Reshaping a helical minibinder against a Clostridioides difficile DUF4116 protein

The starting design was a 94-residue minibinder that lay with its third, fourth and fifth helices against the C-terminal part of its target, a DUF4116 domain-containing protein from Clostridioides difficile, or possibly one domain of it. None of these binders was made or assayed, and both structures and outcomes were computed.

Target sequence: EAVRQNGLSLRYIKVQTEEICIEAVKRNGYALRFVKLDELSKEQFDEICIEAIHKSPCILQYIENQTEEMCLEAVRRDGKVLKDVENQTEKVCLEAINENPLSFYSIRLKEVKFSKKNLFKIYIKLIKYKLF

Starting design: SSLLEKIEEKIEEYPDDPEADFEETIKELIEIIKESKDPRELGKQALQVVAKKIIERYEDKEDIASLILKLIDLLLKYKNNPTVKQIIEAAKEL

This is the structural model for those sequences.
Amino acid sequence: EAVRQNGLSLRYIKVQTEEICIEAVKRNGYALRFVKLDELSKEQFDEICIEAIHKSPCILQYIENQTEEMCLEAVRRDGKVLKDVENQTEKVCLEAINENPLSFYSIRLKEVKFSKKNLFKIYIKLIKYKLF
Amino acid sequence: SSLLEKIEEKIEEYPDDPEADFEETIKELIEIIKESKDPRELGKQALQVVAKKIIERYEDKEDIASLILKLIDLLLKYKNNPTVKQIIEAAKEL
């Protein structure tokens, strides 16, 4: 109940269930920092992270073990979050660019292996975006 | 030789140093496109050729990105030029 009113009250909950954590992060994604990892399975924590990302995509920057699903969900909601993706794969980069072509400037080009065909498509899309 | 071949030759003449002055190359490409019976269609083809040649020439993707962004900036700089207007409109068809 208090968690539904103020997600940050999760800080004071001694027994954290997955449901309590989900309600907290739905209210305020930054409540994620108060989630006690030793009380949850990896699968439960990943689900809580996904819900935190749905609420606040930028919370991705505070997640140490980013899954591909977390990265995809984040960039689909806000392509500029690409700057906070630790493992920038071609798939994640393309999803970010589809959401927001300005995500291009967040790509660490030396780290991402783009096919030449996809790189050409990205540059054509950027040309169209910038000229219009 | 065709005007498209002239465009290919001009971009090949651009120095290997990606920081070399790209503006003269772009100005010359604009003049070649101006000579066409259909500057809009040649302009569309030129955008594709230039992007392809840059991507093929350089290994450093940041150098590639820099040159593509310089191309865009130069097109915007000369956007009031009638030939450049046709190139920009042709970009919509890509």

Every residue numbered above 100 here belongs to the target, and the rest belong to the binder. The binder's third helix rested on a target helix bearing Lys116, Leu119, Phe120 and Tyr123. Its fourth ran from the target's loop residues Leu109 and Lys110, past Tyr123 and Ile127, to Leu131, and its fifth covered Leu131 and Phe132. Each mutant was built on the running best, initially the starting design, and compared with it.

The first mutant changed Glu62 to Ser in the fourth helix, where the glutamate lay against the target's Leu109 and Lys110. The predicted interaction was unaffected, and the change was not kept. Serine only grazed Leu109, and the binder's Ile72 lost touch with Leu126, so these contacts apparently contributed little.

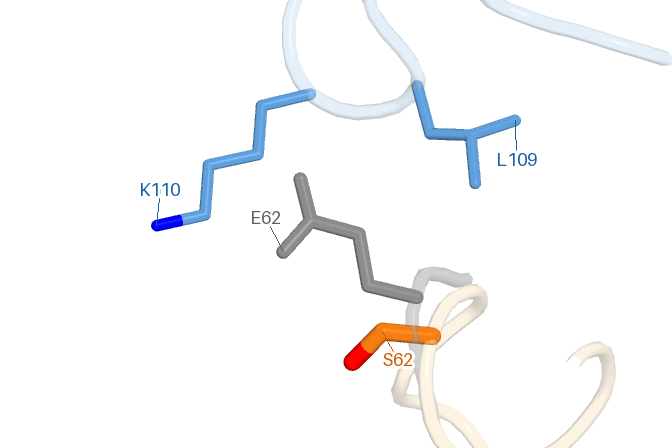
Glu62 to Ser beside Leu109 and Lys110, with the old side chain gray, the new one orange and target residues blue, as in all the close-ups. These views use one predicted model apiece and draw its polar contacts as dashes; the description keeps to bonds found in a majority of the models.

Ile88, which covered the target's Leu131 and Phe132 from the fifth helix, was changed to Val. This made no difference to modelled complex formation, and isoleucine stayed. Valine reached both partners despite having one carbon fewer, suggesting that a smaller branched hydrocarbon was enough.

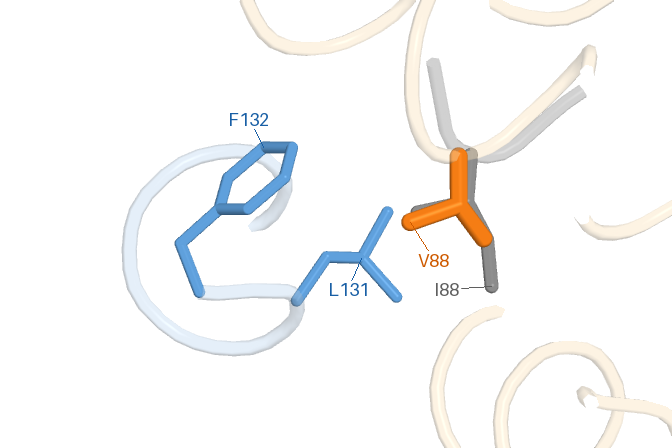
Ile88 to Val beside the target's Leu131 and Phe132.

Glu62, the neighbor of the target's Leu109 and Lys110, was next changed to Leu. This binder was predicted to bind more weakly than the running best and was dropped. It could not be placed reliably on the target, so its contacts were unknown. Since serine had been tolerated, losing the charge was an unlikely explanation; the position may instead prefer a polar side chain to a bulky, greasy one.

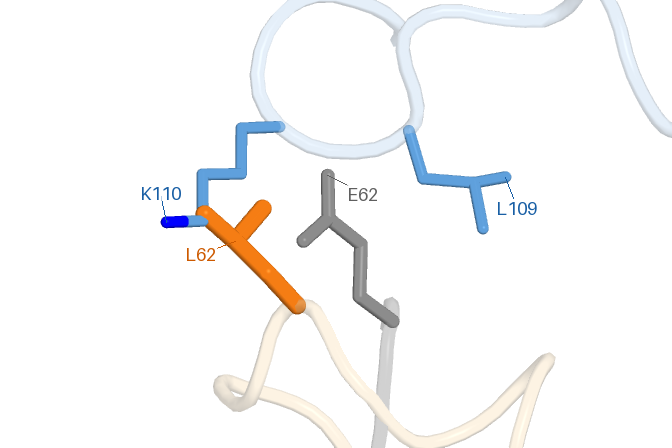
Glu62 to Leu, overlaid on the earlier design's pose, with the target's Leu109 and Lys110.

Leu75 in the fourth helix, which rested on the target's Leu131, was changed to Thr. Predicted binding was judged worse, and leucine was retained. Again no dependable binding arrangement emerged. Threonine is shorter, more polar and less comfortable in a helix, so it may have weakened either the leucine-to-leucine contact or the helix presenting it.

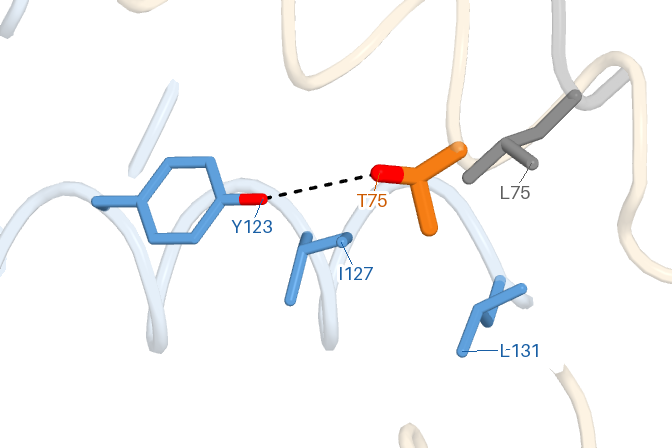
Leu75 to Thr near the target's Tyr123, Ile127 and Leu131.

A double mutant changed Leu75 to Arg and Ile88 to Gln. Both original residues touched the target's Leu131, and Ile88 also touched Phe132. The predicted interaction suffered severely, and the mutant was discarded. Its position on the target was uncertain, and neither change could be blamed alone. Together they put charged and polar groups where hydrocarbon had covered a hydrophobic patch, which probably made that patch costly to bury.

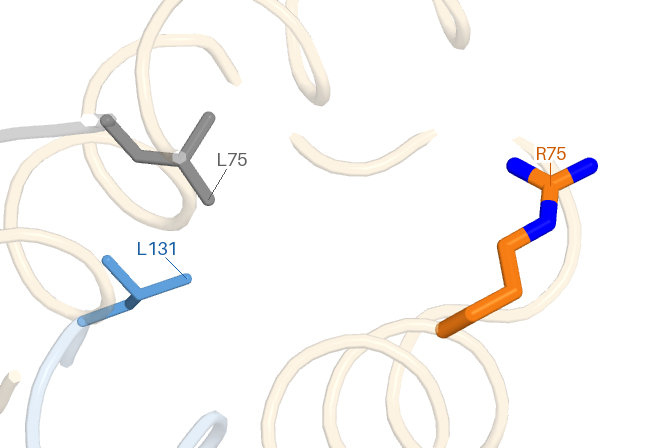
Leu75 to Arg, overlaid on the earlier design's pose, with the target's Leu131.

Another pair changed Ile55 to Val and Glu59 to Asp. Ile55, in the third helix, touched the target's Lys116, Leu119, Phe120 and Tyr123, while Glu59, in the following loop, had no lasting partner. The modelled consequence was a gain, and this mutant became the running best.

Val55 kept only Lys116 and Leu119, and Asp59 just brushed Lys116, but the backbones of Val55 and the binder's Tyr58 now both formed hydrogen bonds to that lysine. Elsewhere on the binder, Ala91 picked up Leu131, Leu94 picked up Lys128, and Gln48 left Phe120. The end of the helix and its loop may have settled more favorably around Lys116, although the two changes shared the credit.

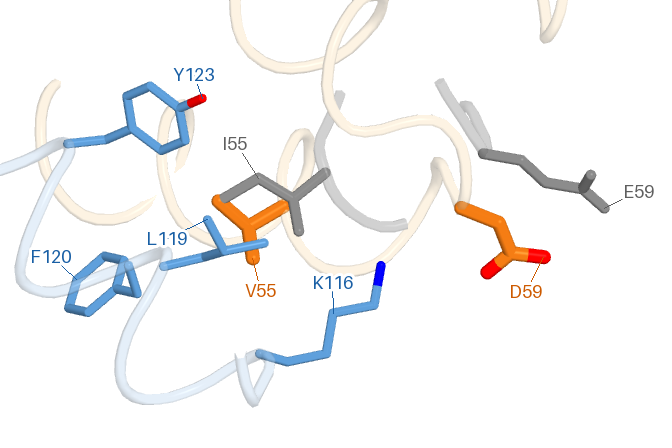
Ile55 to Val and Glu59 to Asp with the target's Lys116, Leu119, Phe120 and Tyr123.

One turn earlier in the third helix, Ala51 touched only the target's Phe120, and it was changed to Thr. This binder was expected to bind more strongly and took over as the running best. Threonine kept Phe120 and added Ile124 and Ile127. Its short branched side chain probably filled a space among these three hydrophobic residues that alanine's single methyl group had left open.

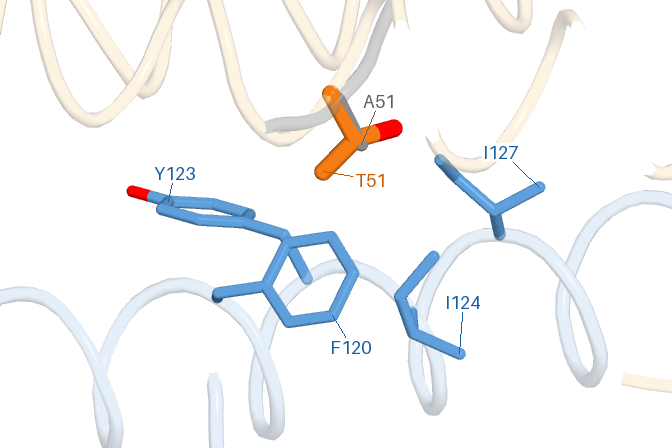
Ala51 to Thr among the target's Phe120, Tyr123, Ile124 and Ile127.

Leu47, in the same helix and scarcely in contact with the target's Ile124, was changed to Val. Computed binding was judged equivalent, so leucine remained. Valine met Ile127, while the binder's Ala91 lost Leu131. A new hydrophobic contact was evidently no guarantee of a net gain.

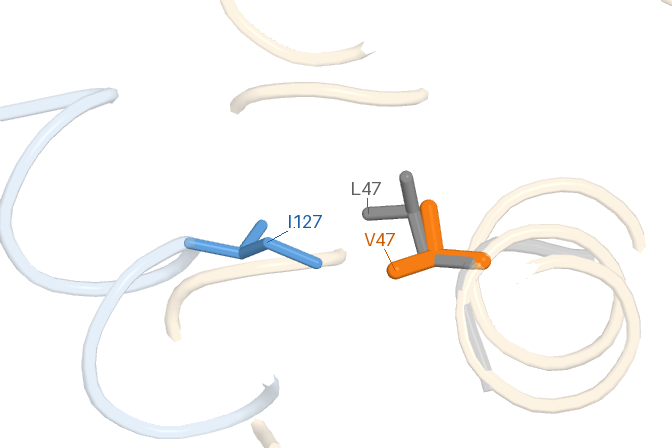
Leu47 to Val beside the target's Ile127.

Lys52 to Ile was then combined with Leu94 to Met. The lysine lay on the target's Phe120, and the leucine, at the binder's C terminus, on Ile124. The predicted interaction suffered, and neither change was kept. Ile52 still touched Phe120, Met94 touched both Ile124 and Lys128, and Ala91 lost Leu131. These small shifts neither explained the decline nor showed which change caused it.

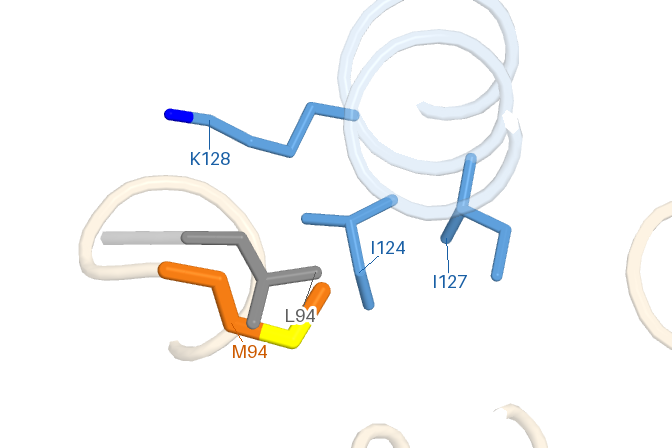
Leu94 to Met near the target's Ile124, Ile127 and Lys128.

The next mutant paired Lys52 to Arg, again over the target's Phe120, with Ile72 to Val, a fourth-helix position touching Ile127 and Lys130. The computed result was a loss, leaving the running best in place. Both new residues kept their partners and Ile88 regained Phe132, but the binder's Lys61, Glu62 and Ala91 lost Leu119, Lys110 and Leu131, respectively. A smaller residue at 72 might have loosened the seating of the fourth helix, though the arginine could also have been responsible.

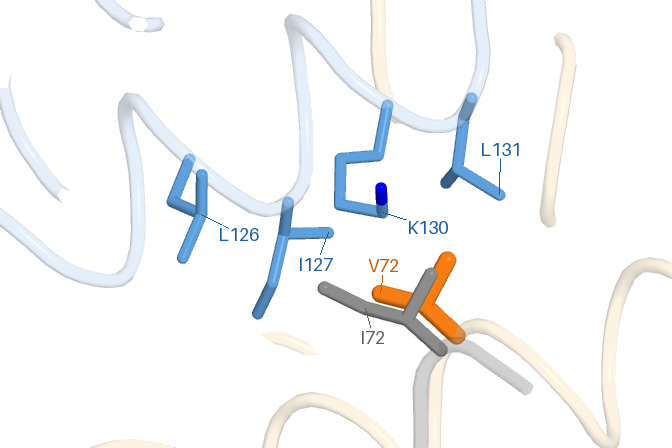
Ile72 to Val near the target's Leu126, Ile127, Lys130 and Leu131.

Glu56, a third-helix residue that only skimmed the target's Lys116, was changed to Gln. This binder was predicted to bind as strongly as the running best and was not adopted. Glutamine made the same marginal contact, so the negative charge seemed to matter little despite the nearby lysine.

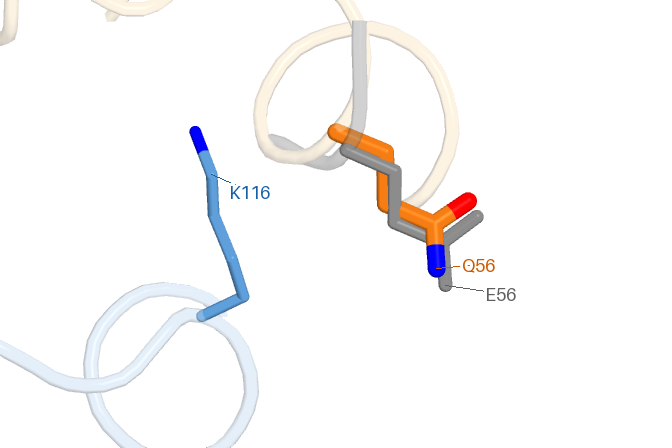
Glu56 to Gln beside the target's Lys116.

Ile64, which sat against the target's Tyr123 from the fourth helix, was changed to Leu. Modelled binding was judged worse, and isoleucine stayed. Leucine still touched Tyr123, and the binder's Asp59 even gained a salt bridge to Lys116, while Ala91 lost Leu131. The two side chains are isomers, so the difference presumably lay in shape: isoleucine branches next to the backbone and may have fitted this site more closely.

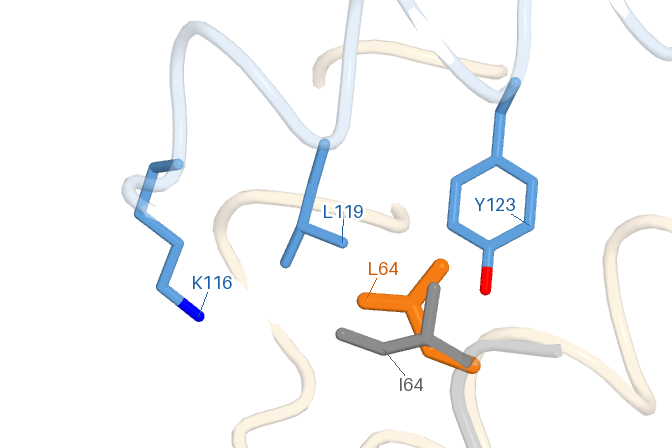
Ile64 to Leu with the target's Lys116, Leu119 and Tyr123.

Ile88 to Val was tried again in the current running best, where the isoleucine touched only the target's Leu131. The predicted interaction was unaffected, and the change was left out. Valine contacted Leu131 and Phe132, and Ala91 lost Leu131. That last contact had now vanished in both neutral and weaker mutants, making it a poor explanation for any outcome.

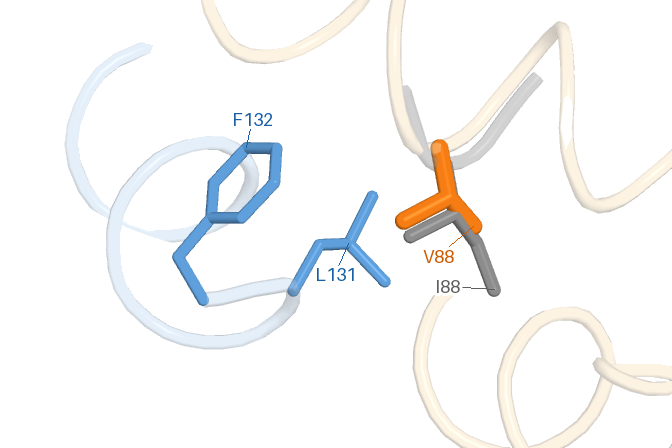
Ile88 to Val in the later design, with the target's Leu131 and Phe132.

Thr51, lodged among the target's Phe120, Ile124 and Ile127, was changed to Ile. Complex formation was predicted to be less favorable, so threonine was kept. Isoleucine held Phe120 and Ile127 but lost Ile124. With alanine and isoleucine both inferior, the site appeared to suit an intermediate size, although threonine's hydroxyl group may also have mattered.

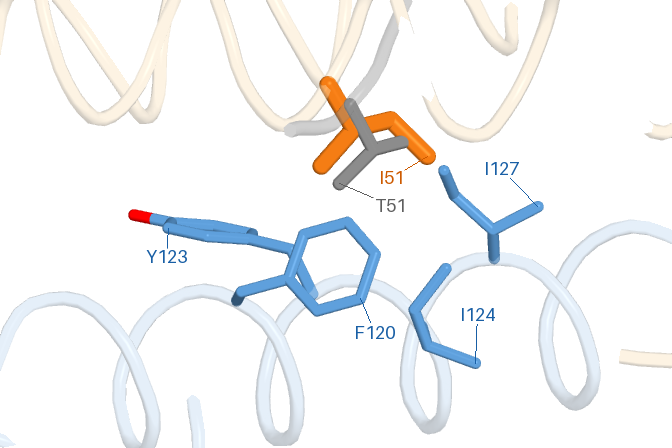
Thr51 to Ile among the target's Phe120, Tyr123, Ile124 and Ile127.

Lys61, near the start of the fourth helix, was changed to Gln. The lysine touched the target's Leu109 and Leu119 and made a hydrogen bond to the backbone of Val112. This binder was expected to bind more strongly and became the running best.

Glutamine formed hydrogen bonds to the backbones of Leu109, Val112 and Phe114 and lay against Lys113, while the neighboring Glu62 regained Leu109. Loops often leave backbone groups unpaired, and a side-chain amide can both donate and accept hydrogen bonds, which probably suited this target loop. Removing a positive charge from a lysine-rich area may have helped too.

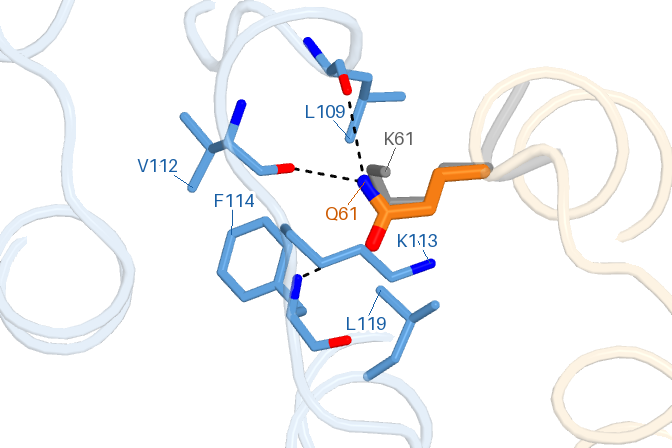
Lys61 to Gln with the target's Leu109, Val112, Lys113, Phe114 and Leu119.

Val55, which touched the target's Lys116 and Leu119 and bonded to Lys116 through its backbone, was changed back to Ile. Predicted binding was judged equivalent, and valine remained. Isoleucine kept the hydrogen bond and recovered Phe120 and Tyr123. The binder's Gln48 and Ala65 also regained Phe120 and Phe104, while Thr51 lost Ile127. Valine was thus not needed for the bond in this setting, hinting that Asp59 had mattered in the earlier pair, though it was never tried alone.

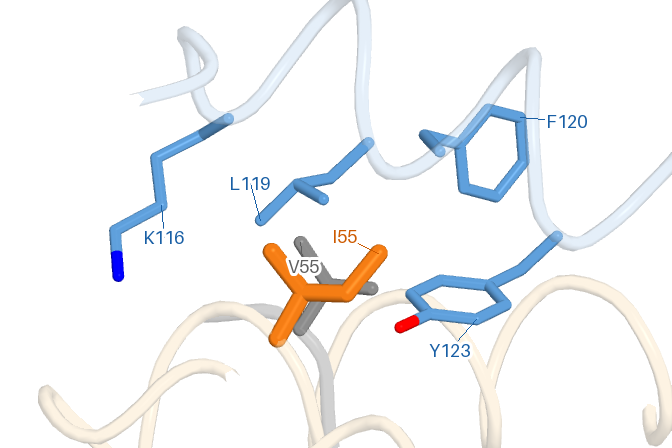
Val55 to Ile with the target's Lys116, Leu119, Phe120 and Tyr123.

Ile64, now touching the target's Leu119 as well as Tyr123, was changed to Phe. The modelled interaction suffered badly, and the mutant was discarded. Phenylalanine kept only Tyr123, Thr51 lost Ile127, and both backbone hydrogen bonds from Val55 and Tyr58 to Lys116 disappeared. The ring probably pushed the neighboring third helix out of position. As with leucine, the site seemed sensitive to shape, and here to bulk as well.

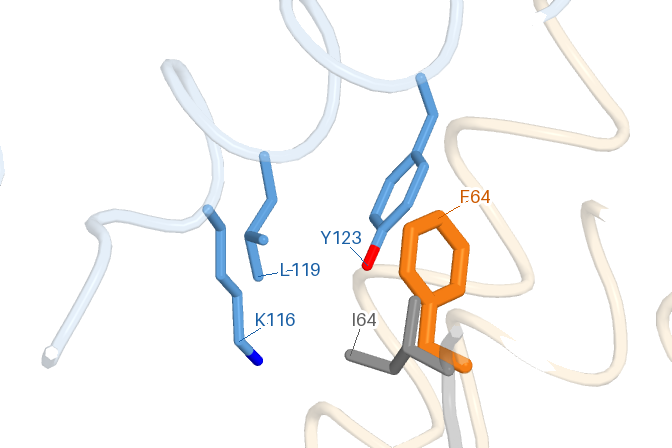
Ile64 to Phe with the target's Lys116, Leu119 and Tyr123.

Lys52, lying over the target's Phe120, was changed to Met with no accompanying change. No difference in complex formation was predicted, and lysine was retained. Methionine made the same contact, suggesting that a long flexible chain served with or without a charged tip.

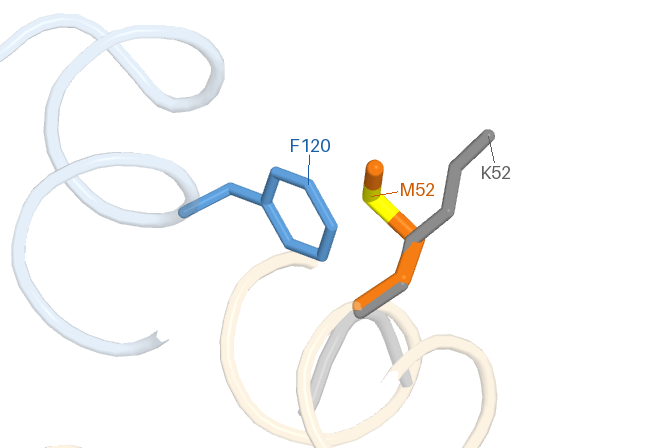
Lys52 to Met beside the target's Phe120.

Gln61, bonded to the backbones of the target's Leu109, Val112 and Phe114 and resting on Lys113, was changed to Arg. This binder was predicted to bind far more weakly and was dropped. Arginine kept the bonds to Val112 and Phe114 but lost Leu109 and Lys113. Like lysine, it is long and positively charged and can only donate hydrogen bonds, so both probably matched this loop less well than the neutral amide.

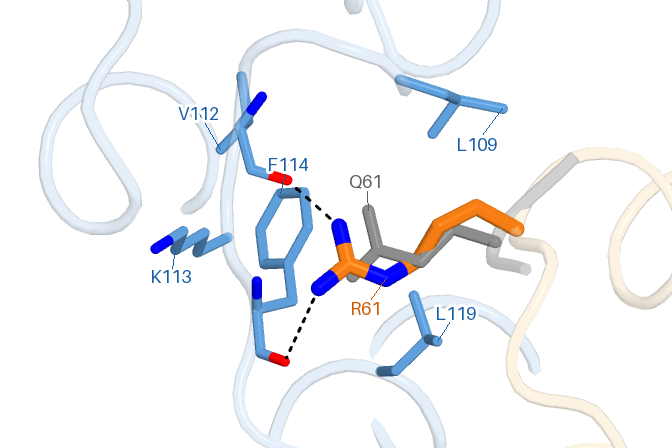
Gln61 to Arg with the target's Leu109, Val112, Lys113, Phe114 and Leu119.

The best design overall carried Ala51 to Thr, Ile55 to Val, Glu59 to Asp and Lys61 to Gln. Its predicted binding was far better than that of the starting design, and its interface was modelled with confidence.

Final design: SSLLEKIEEKIEEYPDDPEADFEETIKELIEIIKESKDPRELGKQALQVVTKKIVERYDDQEDIASLILKLIDLLLKYKNNPTVKQIIEAAKEL

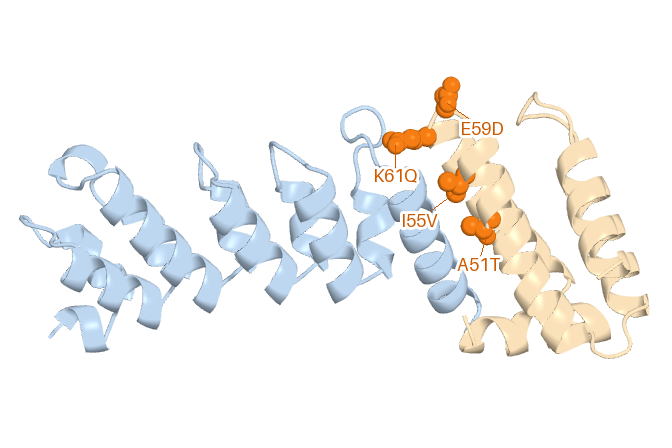
The final complex, with the target pale blue, the binder pale orange and side chains that differ from the start shown as orange spheres.

For this target, the predictions favored a closely fitted hydrophobic surface with hydrogen bonds at one end. They preferred glutamine at binder position 61, facing the target's loop backbone from Leu109 to Phe114, and an arrangement in which the backbones of residues 55 and 58 bonded to Lys116, seen with Asp59 and either valine or isoleucine at 55. Along the target helix, they favored threonine at 51 among Phe120, Ile124 and Ile127, isoleucine at 64 against Leu119 and Tyr123, and hydrophobic cover for Leu131 from Leu75 and either isoleucine or valine at 88. Ile68 and Ile72 lay between these sites, on Ile127, though neither was varied alone.

Positions 47, 52, 56 and 62 each tolerated a replacement without predicted gain. The predictions disfavored positive charge at 61, leucine at 62, alanine or isoleucine at 51, leucine and especially phenylalanine at 64, and polar replacements in the patch covering the target's Leu131.